Client: My target is a bacterial cytochrome c domain-containing protein. The site combines helical surface with neighboring loops, and my starting point is a 64-residue helical minibinder.

Target sequence: MRQVHNATALAVAFFFSAAAGAADPNLCAACHGDGGNSTNPAVPSLAQQPAQFISTSLFMFREGNRKDDQMTPMAKPLKNPEMNELAAYFSQQKASAPAHKSKPESVEAGAALAKKYNCSQCHGPKMLGQQHIPRIAGQHYEYLRAQLKAFKAQTRADIDGNMTSAIQAVPPADLETLADYLAGLAPN

Starting binder sequence: PKRDRDELVAAMERRLAEFKRDNPEHGPGSRPTRAAARLLAIAQGSEDADFVEKMLKIMKAVLA

In silico complex, binder last:
């Protein structure tokens, strides 16, 4: 009987310690899809995004540097370790092939515009992103279109200011063509 | 252990000063200098040491 009390106390302590603070990516998946492969064109895929981009974005939503009617309140209760854990989880997921098919005229024209505006200098030659810079290859067309417009209108600001600055040279019609082109690229 | 928020901001100030000293061809309007100055301003406005540490990491990447 004396050994049972000791074993029970130790088990309770380990159980409470193991359960505390774990982030649950399934709450994110309700909107961002299983493994971060979104099926809603207005909601971005998170699968295989750079971890530093995801974590910085979550901090920006919570701190108010980036605002969104849905993501800002979702980020508000997240603690720092939880944001880093979610970022690590989604960055390790495999991106699905894009559902979007670029218009044939956008394939050649969009590649020429990406070269003209030097998109690959930051996003990489395959547009897969790096460090704090997102993958744009194979992201949803409607999401890309909305974000390019928001950067140009300065209703979204990036953390280092380079995307906001770069997009100012791009006319609105070219944003449409770039979004169509990029959304059809392989995400890996 | 976590680094002090003030120490991290000071590290960002030193990194930017070092870059300017070692790269005089990059004036204040250059892309890396503007990006680093923006990251420093964001960090100076934050009390969250983990967020400031992310800003320092991004600054090192931008100034690499």
């Amino acid at each position: 009987m004396r050994q049972v009390h000791n074993a029970t106390a130790l088990a309770v302590a380990f159980f409470f310690s193991a359960a505390a603070g774990a982030a649950d990516p399934n709450l994110c998946a309700a909107c961002h899809g299983d493994g971060g492969n979104s099926t809603n064109p207005a909601v971005p895929s998170l699968a295989q995004q750079p971890a530093q981009f995801i974590s910085t974005s979550l901090f920006m939503f919570r701190e108010g540097n980036r605002k969104d009617d849905q993501m800002t309140p979702m980020a508000k209760p997240l603690k720092n370790p939880e944001m880093n854990e979610l970022a690590a989880y989604f960055s390790q997921q495999k991106a699905s092939a894009p559902a979007h098919k670029s218009k044939p005229e956008s394939v050649e024209a969009g590649a020429a515009l990406a070269k003209k505006y030097n998109c690959s200098q930051c996003h990489g030659p395959k547009m897969l992103g790096q460090q704090h810079i997102p993958r744009i290859a194979g992201q949803h067309y409607e999401y890309l279109r909305a974000q390019l417009k928001a950067f140009k209108a300065q209703t979204r600001a990036d953390i280092d200011g380079n995307m906001t600055s770069a997009i100012q040279a791009v006319p609105p019609a070219d944003l449409e063509t770039l979004a169509d082109y990029l959304a059809g690229l392989a995400p890996n | 252990p976590k680094r002090d928020r003030d120490e991290l901001v000071a590290a960002m100030e030193r990194r930017l000063a070092e870059f300017k000293r070692d790269n005089p061809e990059h004036g204040p309007g250059s892309r890396p200098t503007r990006a680093a100055a923006r990251l420093l301003a964001i960090a100076q406005g934050s009390e969250d040491a983990d967020f400031v540490e992310k800003m320092l990491k991004i600054m090192k990447a931008v100034l690499a």

Consultant: The binder's second helix lies against the target loop carrying Asp158, Ile159 and Asp160. Its third helix also meets Ile159 and extends across the target helix bearing Phe59. All structures and binding effects here are computed estimates, which only experiments could confirm.

Client: Binder Asp48 sits in a loop, forming a salt bridge with target Arg62 and a hydrogen bond with Asn80, close to the like-charged Glu63. How would D48N change engagement with the target?

Consultant: It is predicted to weaken engagement greatly, and no reliable bound arrangement emerges. Asparagine can still hydrogen bond but has no charge, so the salt bridge probably matters more than any repulsion from Glu63. Asp48 stays.

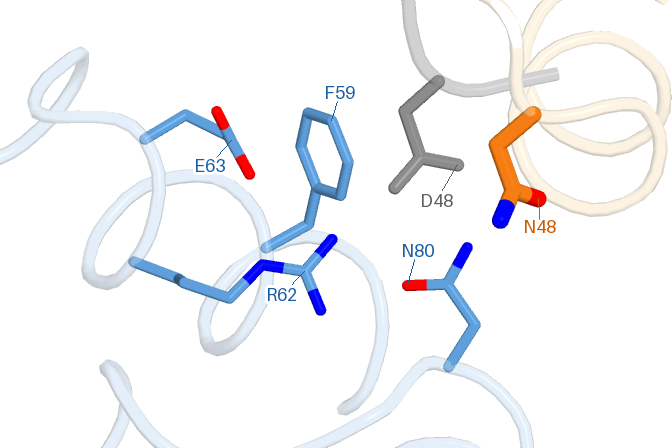
D48N near target Phe59, Arg62, Glu63 and Asn80, with the old side chain gray, the new one orange and target residues blue. Each close-up shows one of several predicted models, with close polar atoms joined by dashes; a bond that most other predictions lack is treated as absent in the text.

Client: Ile58, on the binder's third helix, rests against target His132 and Ile159. Does I58M do anything to binding at all?

Consultant: Yes, it sharply weakens predicted binding, leaving the binder's placement uncertain. Methionine is hydrophobic too, but longer and more flexible, which suggests that the compact, branched shape of isoleucine matters here.

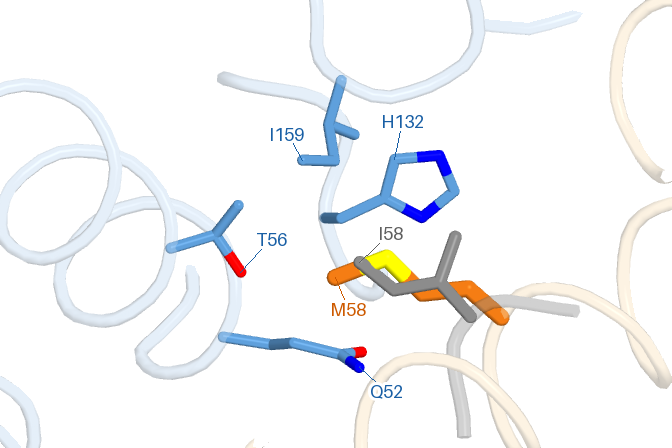
I58M beside target Gln52, Thr56, His132 and Ile159.

Client: At that same contact with His132 and Ile159, does I58S make this a better binder?

Consultant: No, a much worse one in the predictions, again without a dependable complex. Small, polar serine would probably leave target Ile159 poorly covered. Neither replacement reproduces isoleucine's shape, and the working design is still the starting sequence.

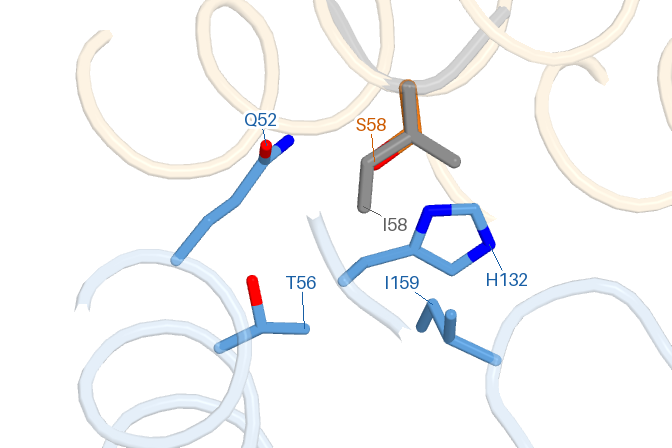
I58S laid onto the earlier design's pose, with target Gln52, Thr56, His132 and Ile159.

Client: Also on the third helix, Lys54 hydrogen bonds to target Ser55 and Asn84 and touches Phe59, while binder Met55 meets target Ile159. Is the design with K54H and M55W an improvement?

Consultant: No, it is a large predicted step backward, with no trustworthy pose to inspect. Two rigid rings may be hard to fit where flexible chains lie, but I cannot separate their effects.

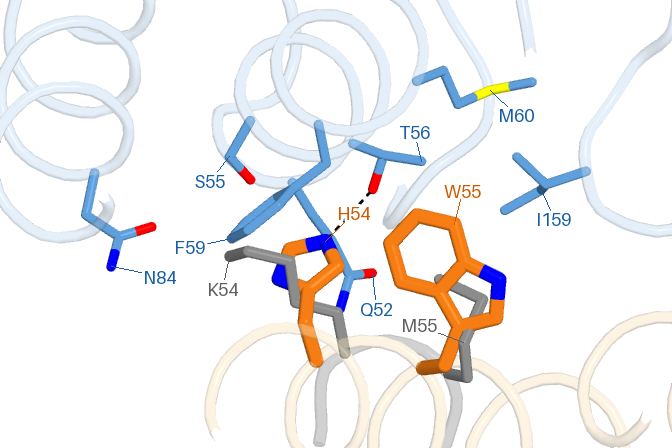
K54H and M55W among target residues including Ser55, Phe59, Asn84 and Ile159.

Client: Leu39, on the second helix, contacts target Ile159 and Asp160, and Lys57, on the third, contacts target Gln52. Is L39R with K57S predicted to improve on the working design?

Consultant: No, it falls far behind, and the binder has no convincing placement. Putting a long, charged arginine against hydrophobic Ile159 is a plausible cause, although shortening Lys57 could contribute.

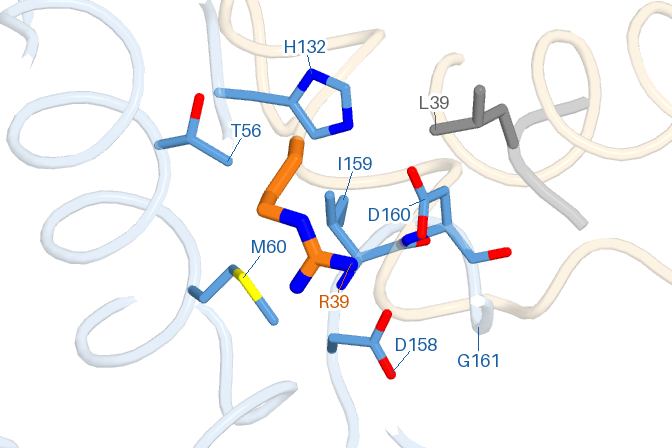
L39R overlaid on the earlier design's pose, near target residues including Asp158, Ile159 and Asp160.

Client: On the second helix, Arg34 hydrogen bonds to target Ser165. Binder Arg38 hydrogen bonds to the backbone of target Asp158 and Ile159 and lies against Asp160. How would R34Y with R38L change engagement?

Consultant: Modelled engagement becomes far weaker, and the bound geometry is unresolved. A leucine side chain cannot make those backbone hydrogen bonds, and the pair removes positive charge near an acidic loop. Either replacement could be responsible.

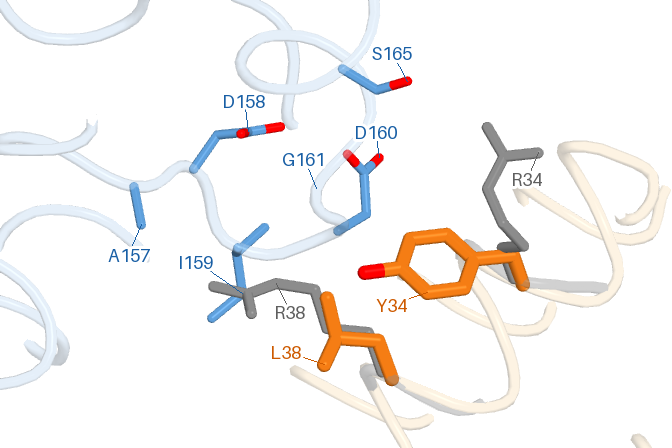
R34Y and R38L laid onto the earlier design's pose, beside target Ala157 through Gly161 and Ser165.

Client: Val62, near the end of the third helix, only grazes target His132 and Asp160. Does V62W do anything to binding?

Consultant: Yes, it is expected to weaken it severely, and no credible complex results. A light contact need not mean spare room, and tryptophan may simply be too large here.

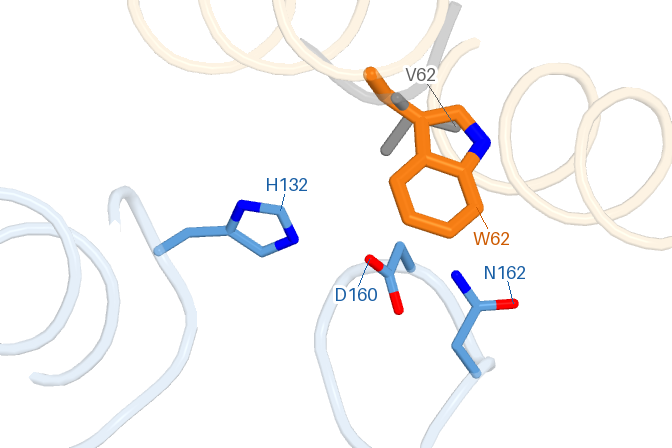
V62W superimposed on the earlier design's pose, with target His132, Asp160 and Asn162.

Client: Its neighbor Ala61 just brushes target Gln131. Does A61T make this a better binder?

Consultant: Yes, a far better one by prediction, so Thr61 enters the working design. It still only brushes Gln131, while elsewhere binder Phe51 gains contact with target Met60. The helix may settle a little differently, but the local contacts do not explain so large a gain.

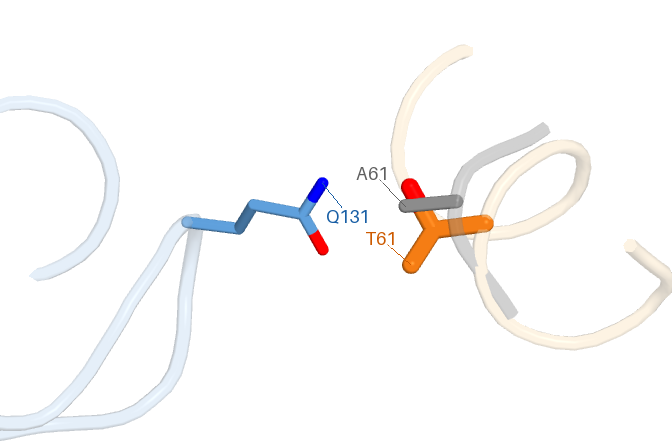
A61T next to target Gln131.

Client: Phe51, on the third helix, now touches target Phe59, Met60, Glu63, Asn65 and Ile159, and binder Met55 touches Ile159 too. Is F51Y with M55L an improvement over the working design?

Consultant: Yes, a predicted improvement, and both carry forward. Tyr51 keeps Phe59 and Glu63 and hydrogen bonds to Asn65, giving up Met60 and Ile159, while Leu55 stays on Ile159. Binder Asp50 loses a contact with target Phe59, as does binder Lys57 with target Gln52. The gain could come from the new hydroxyl, from leucine's less flexible fit, or from both.

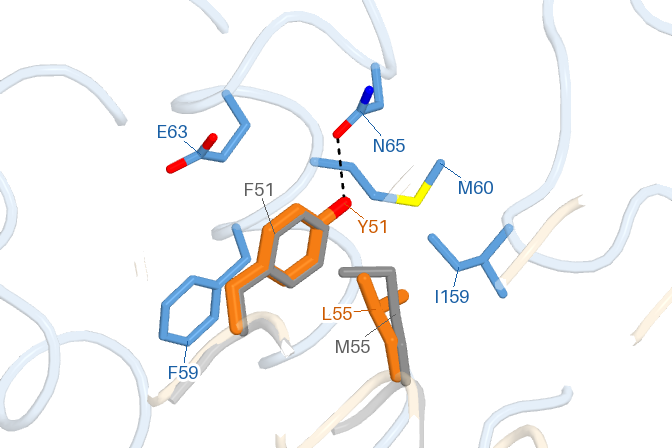
F51Y and M55L with target Phe59, Met60, Glu63, Asn65 and Ile159.

Client: Ala35, on the second helix, sits against target Asp160. Is A35Y predicted to improve on this working design?

Consultant: No, it is a major step backward. Tyrosine reaches target Asp160, Gly161, Asn162 and Ser165, but binder Arg31 loses its contact with Asn162. Touching more residues need not mean fitting better: alanine probably lets the helix lie close to the loop.

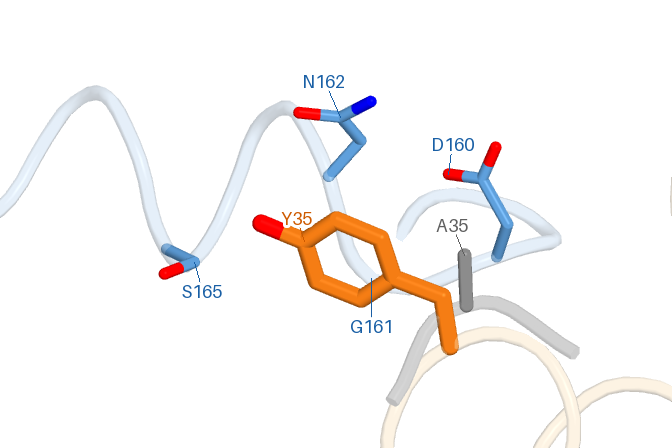
A35Y against target Asp160, Gly161, Asn162 and Ser165.

Client: On the third helix, Asp50 hydrogen bonds to target Asn80, and binder Lys54 still engages target Ser55, Asn84 and Phe59. How would D50N with K54M change engagement?

Consultant: Computed engagement drops steeply. Asn50 keeps the hydrogen bond and nestles against Asn80, while Met54 lies on target Thr56 and Phe59 without lysine's hydrogen bonds. The lost charge at position 50 or methionine's particular fit might be the cause, but the contacts do not settle it.

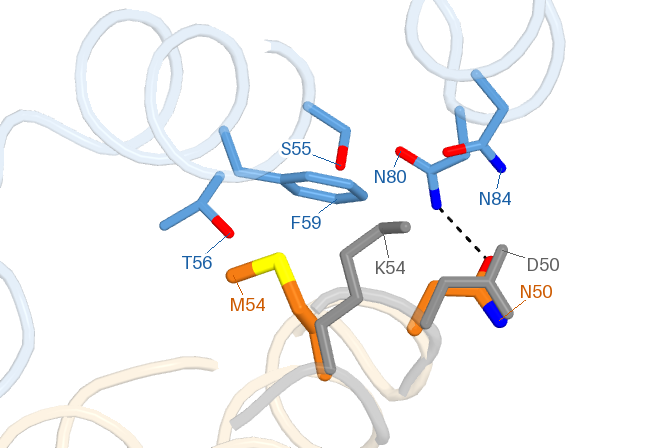
D50N and K54M near target Ser55, Thr56, Phe59, Asn80 and Asn84.

Client: Binder Arg38 holds the backbone of target Asp158 and Ile159, and binder Asp48 pairs with target Arg62. Does R38V with D48E affect binding at all?

Consultant: Yes, predicted binding is much weaker, and the binder adopts a different pose. Val38 now lies against target Phe59, Met60, Glu63 and Ile159, while Glu48 hardly reaches target Gln131. The original polar contacts likely help set the orientation, though neither replacement is isolated here.

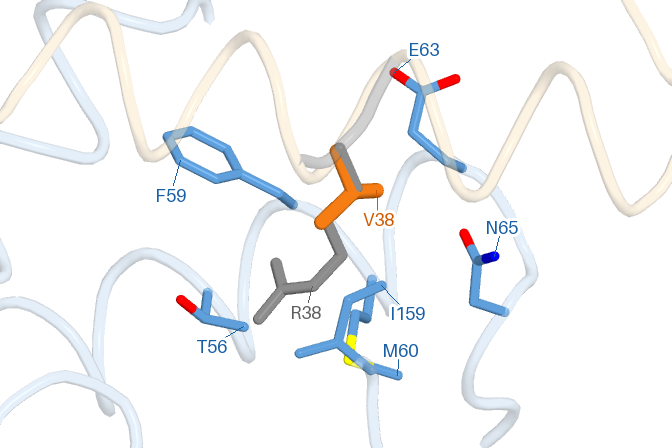
R38V with the old binder laid onto the new pose, near target residues including Phe59, Met60, Glu63 and Ile159.

Client: Ala37, on the second helix, has no stable target contact, while binder Tyr51 touches target Phe59 and Glu63 and hydrogen bonds to Asn65. Does A37R with Y51F make a better binder?

Consultant: No, it is predicted to be about the same, so the working design stands. Arg37 makes no lasting contact either, and Phe51 trades the Asn65 hydrogen bond for contact with target Ile159. Unless Arg37 masks a difference, the ring seems to matter more than the hydroxyl, hinting that Leu55 contributes to the earlier gain.

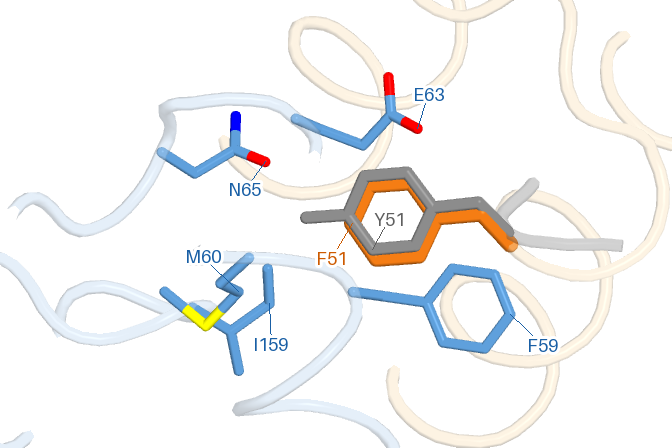
Y51F beside target Phe59, Met60, Glu63, Asn65 and Ile159.

Client: Met12, on the first helix, has no consistent target contact, and Arg31, on the second, leans on target Asn162. Is M12L with R31E an improvement?

Consultant: No, the predictions put it far behind. Glu31 still touches Asn162 and Leu12 remains off the interface, so the contacts offer no explanation. A new negative charge may be unwelcome near the target's acidic loop, or Leu12 may disturb the binder's own fold.

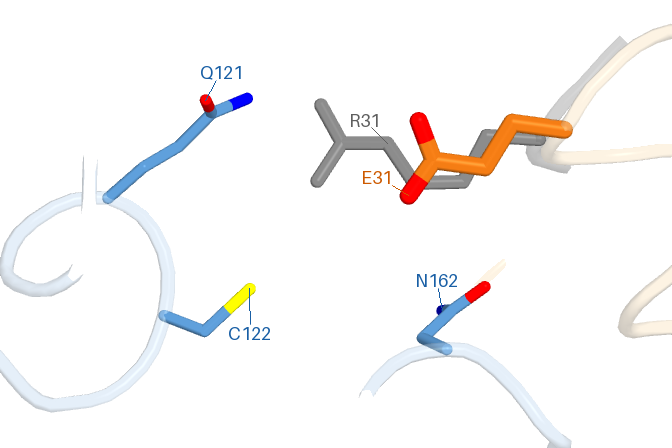
R31E near target Gln121, Cys122 and Asn162.

Client: Asp4 lies in a binder loop with no regular target contact, and binder Lys54 hydrogen bonds to target Ser55 and Asn84 while touching Phe59. Is D4T with K54L predicted to be an improvement?

Consultant: Yes, and both join the working design. Thr4 stays off the interface, while Leu54 rests against target Gln52, Thr56 and Phe59. Snug hydrophobic packing plausibly outweighs the lost hydrogen bonds, although Thr4 may contribute. The histidine and methionine designs each carry another replacement, so they give no clean comparison at position 54.

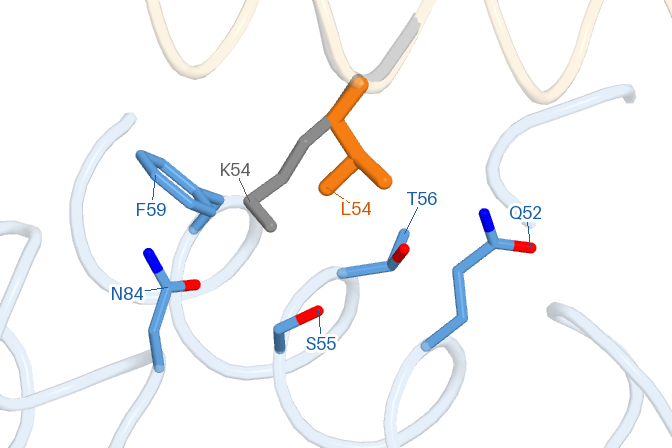
K54L among target Gln52, Ser55, Thr56, Phe59 and Asn84.

Client: Binder Arg31 still rests on target Asn162. How would R31M change engagement?

Consultant: It leaves predicted engagement essentially unchanged, and Arg31 stays. Methionine makes the same contact, so positive charge appears dispensable here. That points to the added negative charge or M12L as the likelier trouble in the R31E design.

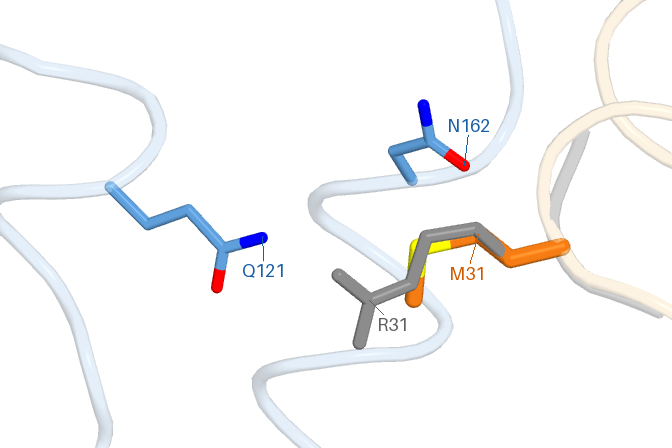
R31M beside target Gln121 and Asn162.

Client: Which design comes out best overall?

Consultant: The one carrying D4T, F51Y, K54L, M55L and A61T. It is predicted to bind far better than the start, with a confidently modelled interface.

Its sequence: PKRTRDELVAAMERRLAEFKRDNPEHGPGSRPTRAAARLLAIAQGSEDADYVELLLKIMKTVLA

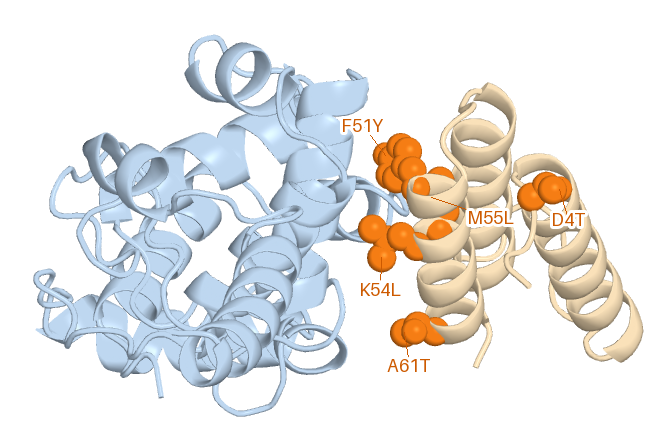
The whole final complex, with the target pale blue, the binder pale orange and side chains that differ from the start as orange spheres.

Client: So what does this target want from a binder?

Consultant: The predictions favor branched hydrophobic side chains around target Ile159, supplied by binder Leu39, Leu55 and Ile58. Against target Phe59 they favor an aromatic ring at binder position 51 and leucine at 54. Polar contacts flank this patch: binder Arg38 holds the target loop's backbone, binder Asp48 pairs with target Arg62, and binder Asp50 hydrogen bonds to target Asn80. Threonine is preferred to alanine at binder position 61 for unclear reasons, while 31 accepts arginine or methionine.

In the binder, they disfavor large rings at 35 and 62, removing the charge at 48, and methionine or serine at 58. Less certainly, because the evidence comes from paired replacements, they argue against arginine at 39, tryptophan at 55, glutamate at 31, and giving up Arg38 or Asp50.